Design review of an antibody Fv against a DUF2190 family protein

The site on this DUF2190 family protein from Alphaproteobacteria posed an awkward chemical problem. Its strands and loops were rich in glycine, alanine, valine and leucine, with few charges, so a binder had to recognize a surface whose side chains offered little to tell one patch from another. Every structure and change in binding described here was computed by a model, and none was measured.

Target sequence: MKNFIQEGRYLTVPAPYNVEAGDGLQVGQIFGVAAEAALSGDDVDIDTNGAYELDKAPSQAWGLGALVYWDDTNKYCTTTASGNLLIGAATAVVAGGAGDTLGSVRLNGSARANEAV

Starting Fv: VH: QVQLVQSGAEVKETGESLNISCKVSGNGFLLNFFSWVRQMPGNGLEWMGRILPFIDMINYRPSFQGHVTISADKSTSTAYLQWRSLKASDTAMYYCARGQYIDEGDQMLTTGLDIWGQGTMVTVSS VL: EIVMTQSPLTLPVTPGAPASISCRSSQSVRLSEGYNLLDWYLQKPGQSPQLLIYLASKRASGVPDRFSGSGSGTDFTLKISRVEAEDVGVYYCMQNLLLIDFGQGTRLEIK

Residues were numbered sequentially along each chain, without an antibody numbering scheme. Heavy and light denote the binder's chains, and the parent is the best design at the time of a trial.

In trial 1, predicted binding with heavy p.Leu30Tyr, p.Phe54Tyr and p.Met57Ser plus light p.Leu97Trp worsened sharply. In the parent, heavy Phe54 in CDR-H2 lay against target Leu67, Leu86, Gly88 and Asn108, and heavy Met57 skimmed the surface nearby. Heavy Leu30 met target Ala116, and light Leu97 met target Val93. The variant could not be placed reliably. A hydroxyl may have been costly in that largely nonpolar patch, but no mutation was tested alone.

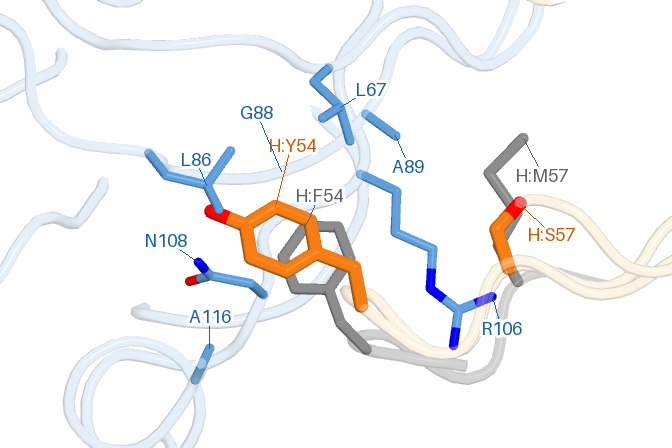
Heavy p.Phe54Tyr and p.Met57Ser are overlaid on the parent's pose near target Leu67, Leu86 and Arg106, with old side chains gray, new ones orange and target residues blue. Only one of the repeated predictions is pictured each time, with dashes for its possible hydrogen bonds; the text follows the consensus of the predictions, so the two can differ.

In trial 2, the binder with heavy p.Leu30Phe plus light p.Leu31Gly, p.Leu97Ile and p.Leu98Arg was a far weaker predicted hit than the parent. Light Leu31 in CDR-L1 had rested on target Ala61, while light Leu97 and, more faintly, Leu98 had touched target Val93. No dependable pose emerged. Removing one leucine side chain and putting a charge beside a valine plausibly weakened this hydrophobic edge.

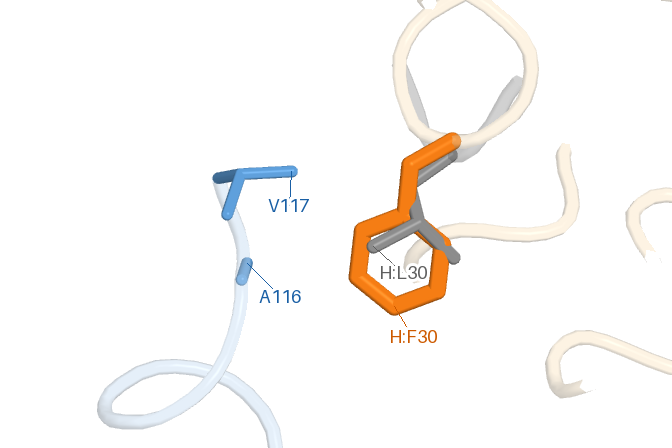
Heavy p.Leu30Phe is overlaid on the parent's pose beside target Ala116 and Val117.

With heavy p.Leu31Val, p.Arg50Tyr and p.Thr110Met plus light p.Leu99Trp in trial 3, affinity was expected to decrease greatly. Light Leu99 in CDR-L3 had packed against target Leu64, which heavy Arg50 and Thr110 also grazed. Reshaping all three may have crowded that leucine, although the variant's placement was too uncertain to show it.

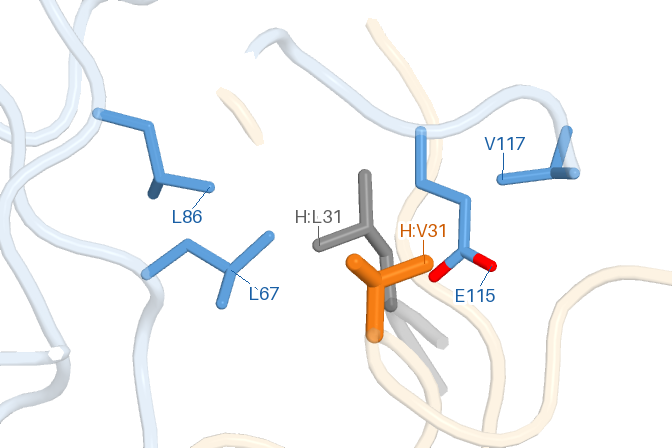
Heavy p.Leu31Val is shown with target Leu67, Leu86, Glu115 and Val117.

In trial 4, modelled binding after heavy p.Phe33Tyr, p.Phe54Asn and p.Met57Phe plus light p.Leu97Ser was far worse than the parent's. Heavy Phe33 in CDR-H1 had covered target Gly65, and the new contacts could not be established. Small polar residues at heavy 54 and light 97 probably gave up nonpolar burial against target Leu86 and Val93.

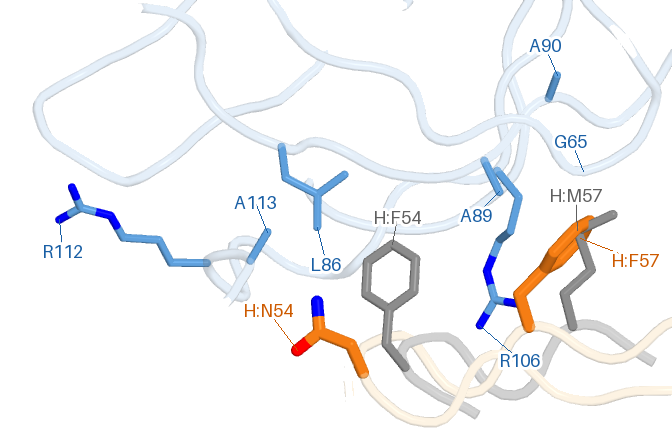
Heavy p.Met57Phe and p.Phe54Asn are shown with target Gly65, Leu86, Ala89 and Arg106.

In trial 5, computed binding with heavy p.Phe54Gln, p.Ile55Asp and p.Gln107Glu plus light p.Leu31Tyr deteriorated steeply. Heavy Ile55 had hydrogen-bonded through its backbone to target Arg106 and leaned on both that residue and target Asn108. Aspartate near arginine might look attractive, but no credible complex formed. Stripping water from adjacent polar side chains may have cost more than any pairing returned.

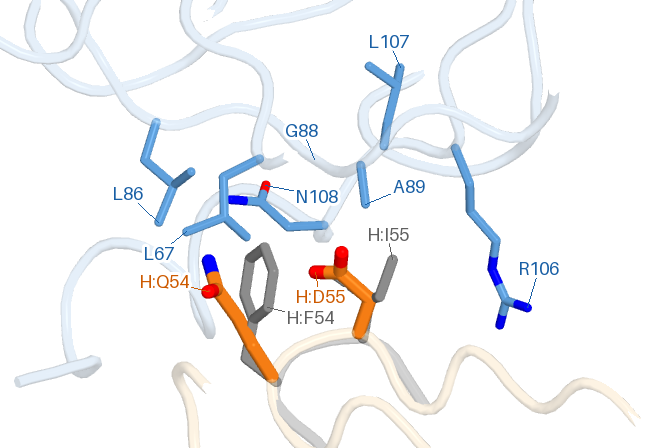
Heavy p.Phe54Gln and p.Ile55Asp are overlaid on the parent's pose near target Leu86, Arg106 and Asn108.

In trial 6, the binder with heavy p.Leu30Ile, p.Leu52Lys and p.Asp106Gln plus light p.Leu99Met was predicted to be a much weaker hit. Heavy Leu52 in CDR-H2 had brushed target Gly65, Leu67 and Ala89, none of which could offer lysine a countercharge. That mismatch remained conjecture, since the variant had no trustworthy pose.

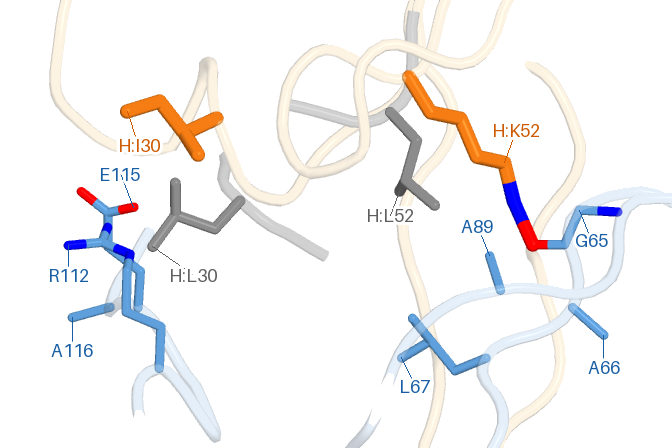
Heavy p.Leu30Ile and p.Leu52Lys are shown with target Gly65, Leu67, Ala89 and Ala116.

Given heavy p.Leu31Tyr, p.Leu52Lys and p.Phe54Leu plus light p.Leu98Gly in trial 7, affinity was expected to fall steeply. Heavy Leu31 had made glancing contact with target Leu67, Leu86 and Val117, and the new arrangement was unresolved. Leucine kept heavy 54 hydrophobic but lacked the ring's flat face, and the recurring lysine could equally have been responsible.

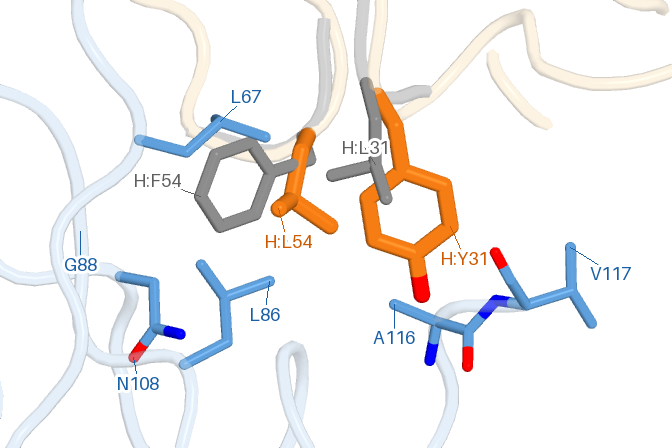
Heavy p.Phe54Leu and p.Leu31Tyr are overlaid on the parent's pose near target Leu67, Leu86 and Val117.

In trial 8, predicted binding after heavy p.Arg50Leu, p.Tyr101Asn and p.Asp106Asn plus light p.Leu31Lys was worse than the parent's. Heavy Tyr101 in CDR-H3 had hydrogen-bonded to the backbone of target Gly65 while lying against target Ala66 and Leu67. Asparagine was probably too short to do both jobs, though the model could not position this variant with confidence.

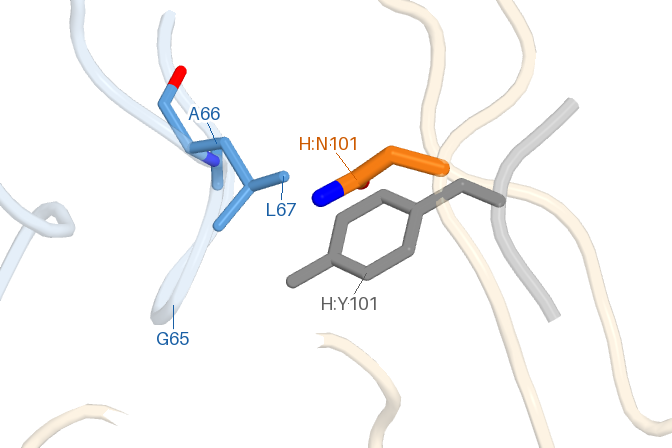
Heavy p.Tyr101Asn is shown with target Gly65, Ala66 and Leu67.

In trial 9, modelled binding with heavy p.Gln100Glu, p.Asp106Glu, p.Gln107Gly and p.Met108Ser, all in CDR-H3, improved. Where heavy Met108 had only grazed target Thr79, Ser108 settled against it and formed backbone-to-backbone hydrogen bonds with target Ala61 and Gly63. Heavy Glu106 and Gly107 touched the target lightly around Gln60, and heavy Glu100 made no lasting contact. Because the new bonds used the main chain, the smaller residues may have helped by letting the loop approach more closely. All four mutations were carried forward.

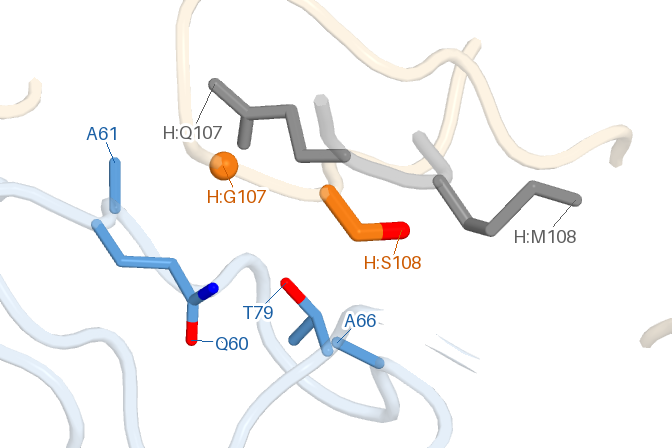
Heavy p.Met108Ser and p.Gln107Gly are shown with target Gln60, Ala61, Ala66 and Thr79.

In trial 10, the binder with heavy p.Ile55Leu and p.Glu106Tyr plus light p.Leu31Arg and p.Leu97Phe was a far weaker computed hit than the new parent. Its contacts could not be assigned. Moving the branch point of heavy Ile55 may have disturbed the fit against target Arg106 and Asn108, but arginine in place of the leucine on target Ala61 was the more drastic chemical change.

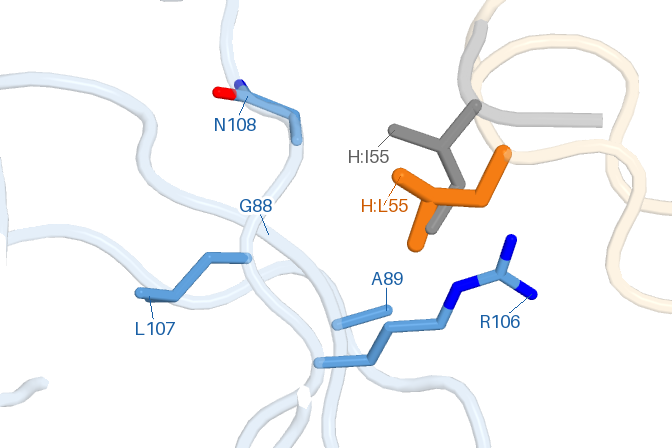
Heavy p.Ile55Leu is shown with target Gly88, Arg106 and Asn108.

With heavy p.Leu52Arg, p.Phe54Gly and p.Asp56Thr in trial 11, affinity was predicted to drop sharply. Heavy Asp56, salt-bridged to target Arg112 at the start, by now only skimmed target Arg106. Losing the ring over target Leu67 and Leu86, or adding a charge beside it, therefore seemed the likelier cause. Changes confined to CDR-H2 were enough to leave no convincing pose.

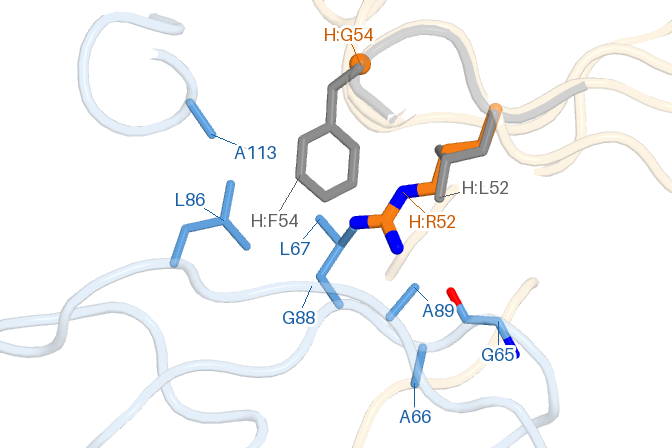
Heavy p.Phe54Gly and p.Leu52Arg are overlaid on the parent's pose near target Gly65, Leu67 and Leu86.

In trial 12, computed binding after heavy p.Arg50Leu, p.Tyr101Met and p.Ser108Ala plus light p.Leu31Trp was much worse than the parent's. Methionine lacked the hydroxyl that heavy Tyr101 had offered target Gly65, and tryptophan may have been too bulky beside target Ala61. Alanine could in principle have kept the backbone bonds of heavy Ser108, but the geometry was too uncertain to tell.

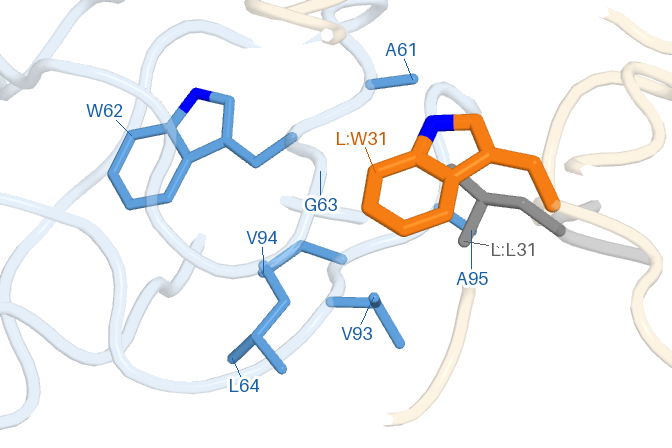
Light p.Leu31Trp is overlaid on the parent's pose near target Ala61, Trp62, Val93 and Ala95.

In trial 13, predicted binding with heavy p.Leu52Trp and p.Ile55Tyr plus light p.Tyr35Phe worsened greatly. Light Tyr35 had made no stable contact, whereas the heavy residues had faced target Leu67, Ala89 and Arg106. The variant found no reliable placement, perhaps because large rings overfilled space that suited aliphatic side chains.

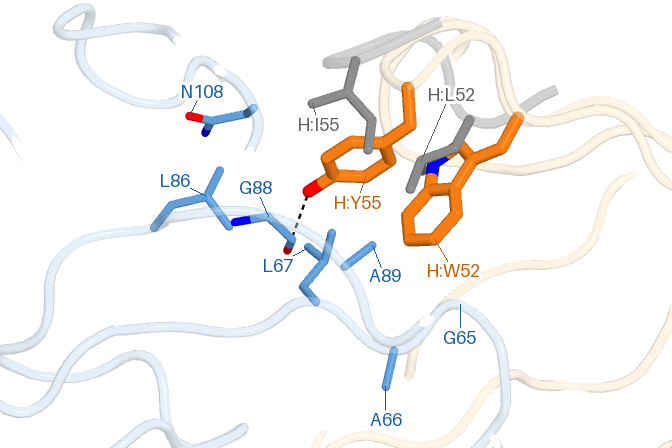
Heavy p.Ile55Tyr and p.Leu52Trp are shown with target Leu67, Leu86, Ala89 and Asn108.

In trial 14, the binder with heavy p.Phe33Trp, p.Asp103Gln and p.Thr110Gly plus light p.Gly34Asp was a stronger predicted hit than the parent. Heavy Trp33 still covered target Gly65 and added a hydrogen bond to its backbone, as an indole NH can and a phenyl ring cannot. Heavy Gln103 came within light reach of target Thr79 and Thr80, while heavy Gly110 and light Asp34 had no persistent contact.

Elsewhere, heavy Leu52 closed onto target Leu67 and heavy Met57 onto target Arg106. Heavy Tyr101 moved its hydrogen bond from the backbone of target Gly65 to that of Leu64 and lost its packing against target Leu67. The tryptophan offered the most direct explanation, but its effect was not isolated. All four mutations entered the parent.

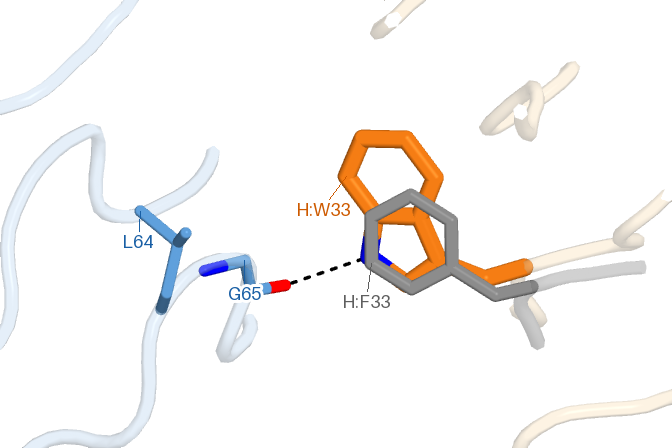
Heavy p.Phe33Trp is shown with target Leu64 and Gly65.

Given heavy p.Phe54Trp plus light p.Leu31Val, p.Leu97Ile and p.Leu99Phe in trial 15, affinity was expected to decrease. Heavy Trp54 kept target Leu86, Gly88 and Asn108 and also reached target Leu67. Light Leu31 had spanned target Val93 and Ala95 in this parent, and the shorter valine retained only Val93. Light Ile97 and Phe99 kept their predecessors' partners. These modest shifts did not clearly explain the loss.

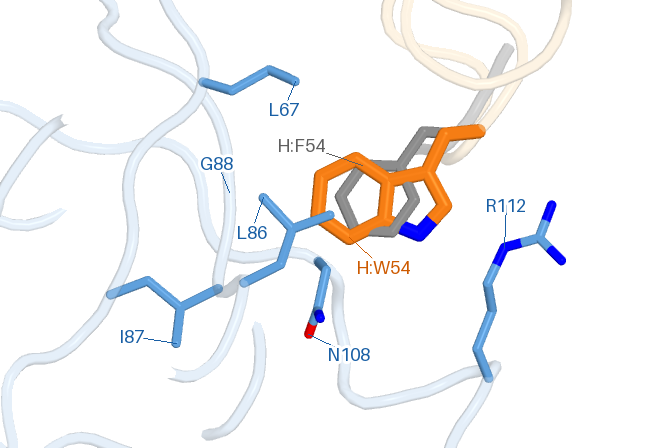
Heavy p.Phe54Trp is shown with target Leu67, Leu86, Gly88 and Asn108.

In trial 16, modelled binding after heavy p.Gly105Glu, p.Gly112Ile and p.Leu113Met was better than the parent's. None of these CDR-H3 positions touched the target consistently, before or after. However, heavy Glu106 gained a main-chain hydrogen bond with the backbone of target Ala61, and heavy Tyr101 returned to target Leu67, giving up its bond and packing at target Leu64. Heavy Leu52 loosened from target Leu67. Replacing glycines may have restricted the loop to a favorable shape, an indirect effect that the contacts could not confirm. All three mutations were kept.

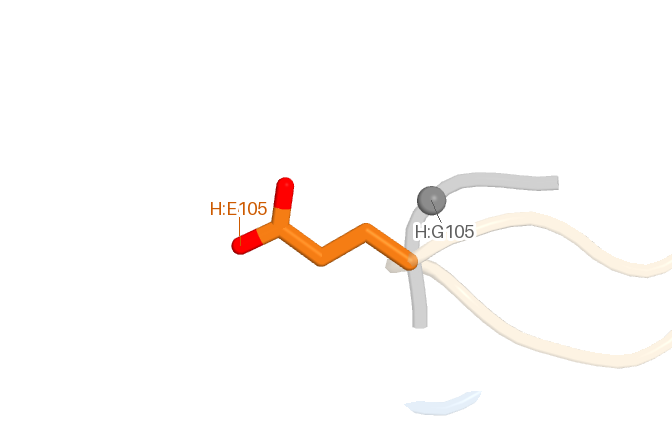
Heavy p.Gly105Glu is shown, with no target residue close enough to be drawn.

The best design combined the mutations of trials 9, 14 and 16. It was predicted to bind far better than the starting Fv, with a confidently modelled interface.

Final Fv: VH: QVQLVQSGAEVKETGESLNISCKVSGNGFLLNWFSWVRQMPGNGLEWMGRILPFIDMINYRPSFQGHVTISADKSTSTAYLQWRSLKASDTAMYYCARGEYIQEEEGSLGTIMDIWGQGTMVTVSS VL: EIVMTQSPLTLPVTPGAPASISCRSSQSVRLSEDYNLLDWYLQKPGQSPQLLIYLASKRASGVPDRFSGSGSGTDFTLKISRVEAEDVGVYYCMQNLLLIDFGQGTRLEIK

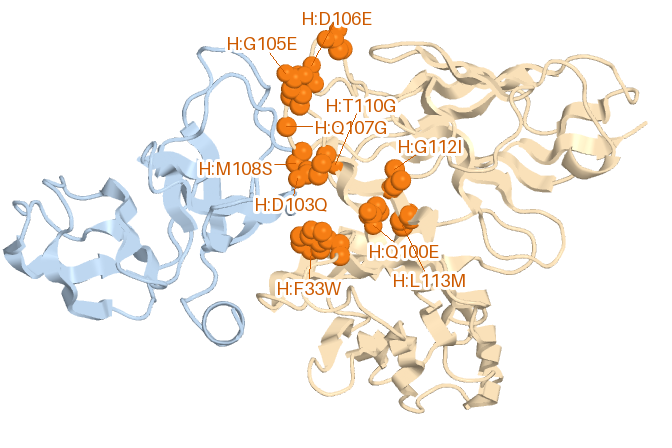
The whole final complex is shown with the target pale blue, the binder pale orange and side chains that differ from the start as orange spheres.

The predictions favored hydrophobic packing combined with hydrogen bonds to the target's backbone. In the heavy chain, that meant an aromatic donor, Trp33, over target Gly65, and Tyr101 against target Leu67. It also meant the phenyl ring of heavy Phe54 on target Leu86, Gly88, Asn108 and Ala113, with heavy Leu31 sharing target Leu86. Nonpolar heavy Ile55 and Met57 sat around target Arg106, the former bonding to it through its backbone. In CDR-H3, small residues at heavy 107 and 108 accompanied main-chain pairing with target Ala61 and Gly63, and the amide of heavy Gln103 reached the backbone of target Thr79. Light Leu31, Leu97 and Leu99 covered target Ala61, Val93 and Leu64, respectively.

The predictions disfavored charge or great bulk at heavy 52, and every tested replacement of heavy Phe54, Ile55, Tyr101 or those light-chain leucines. Since mutations always came in groups, these warnings applied most firmly to the combinations tried. The computed gains came from keeping those nonpolar contacts while reshaping CDR-H3, including positions that did not touch the target.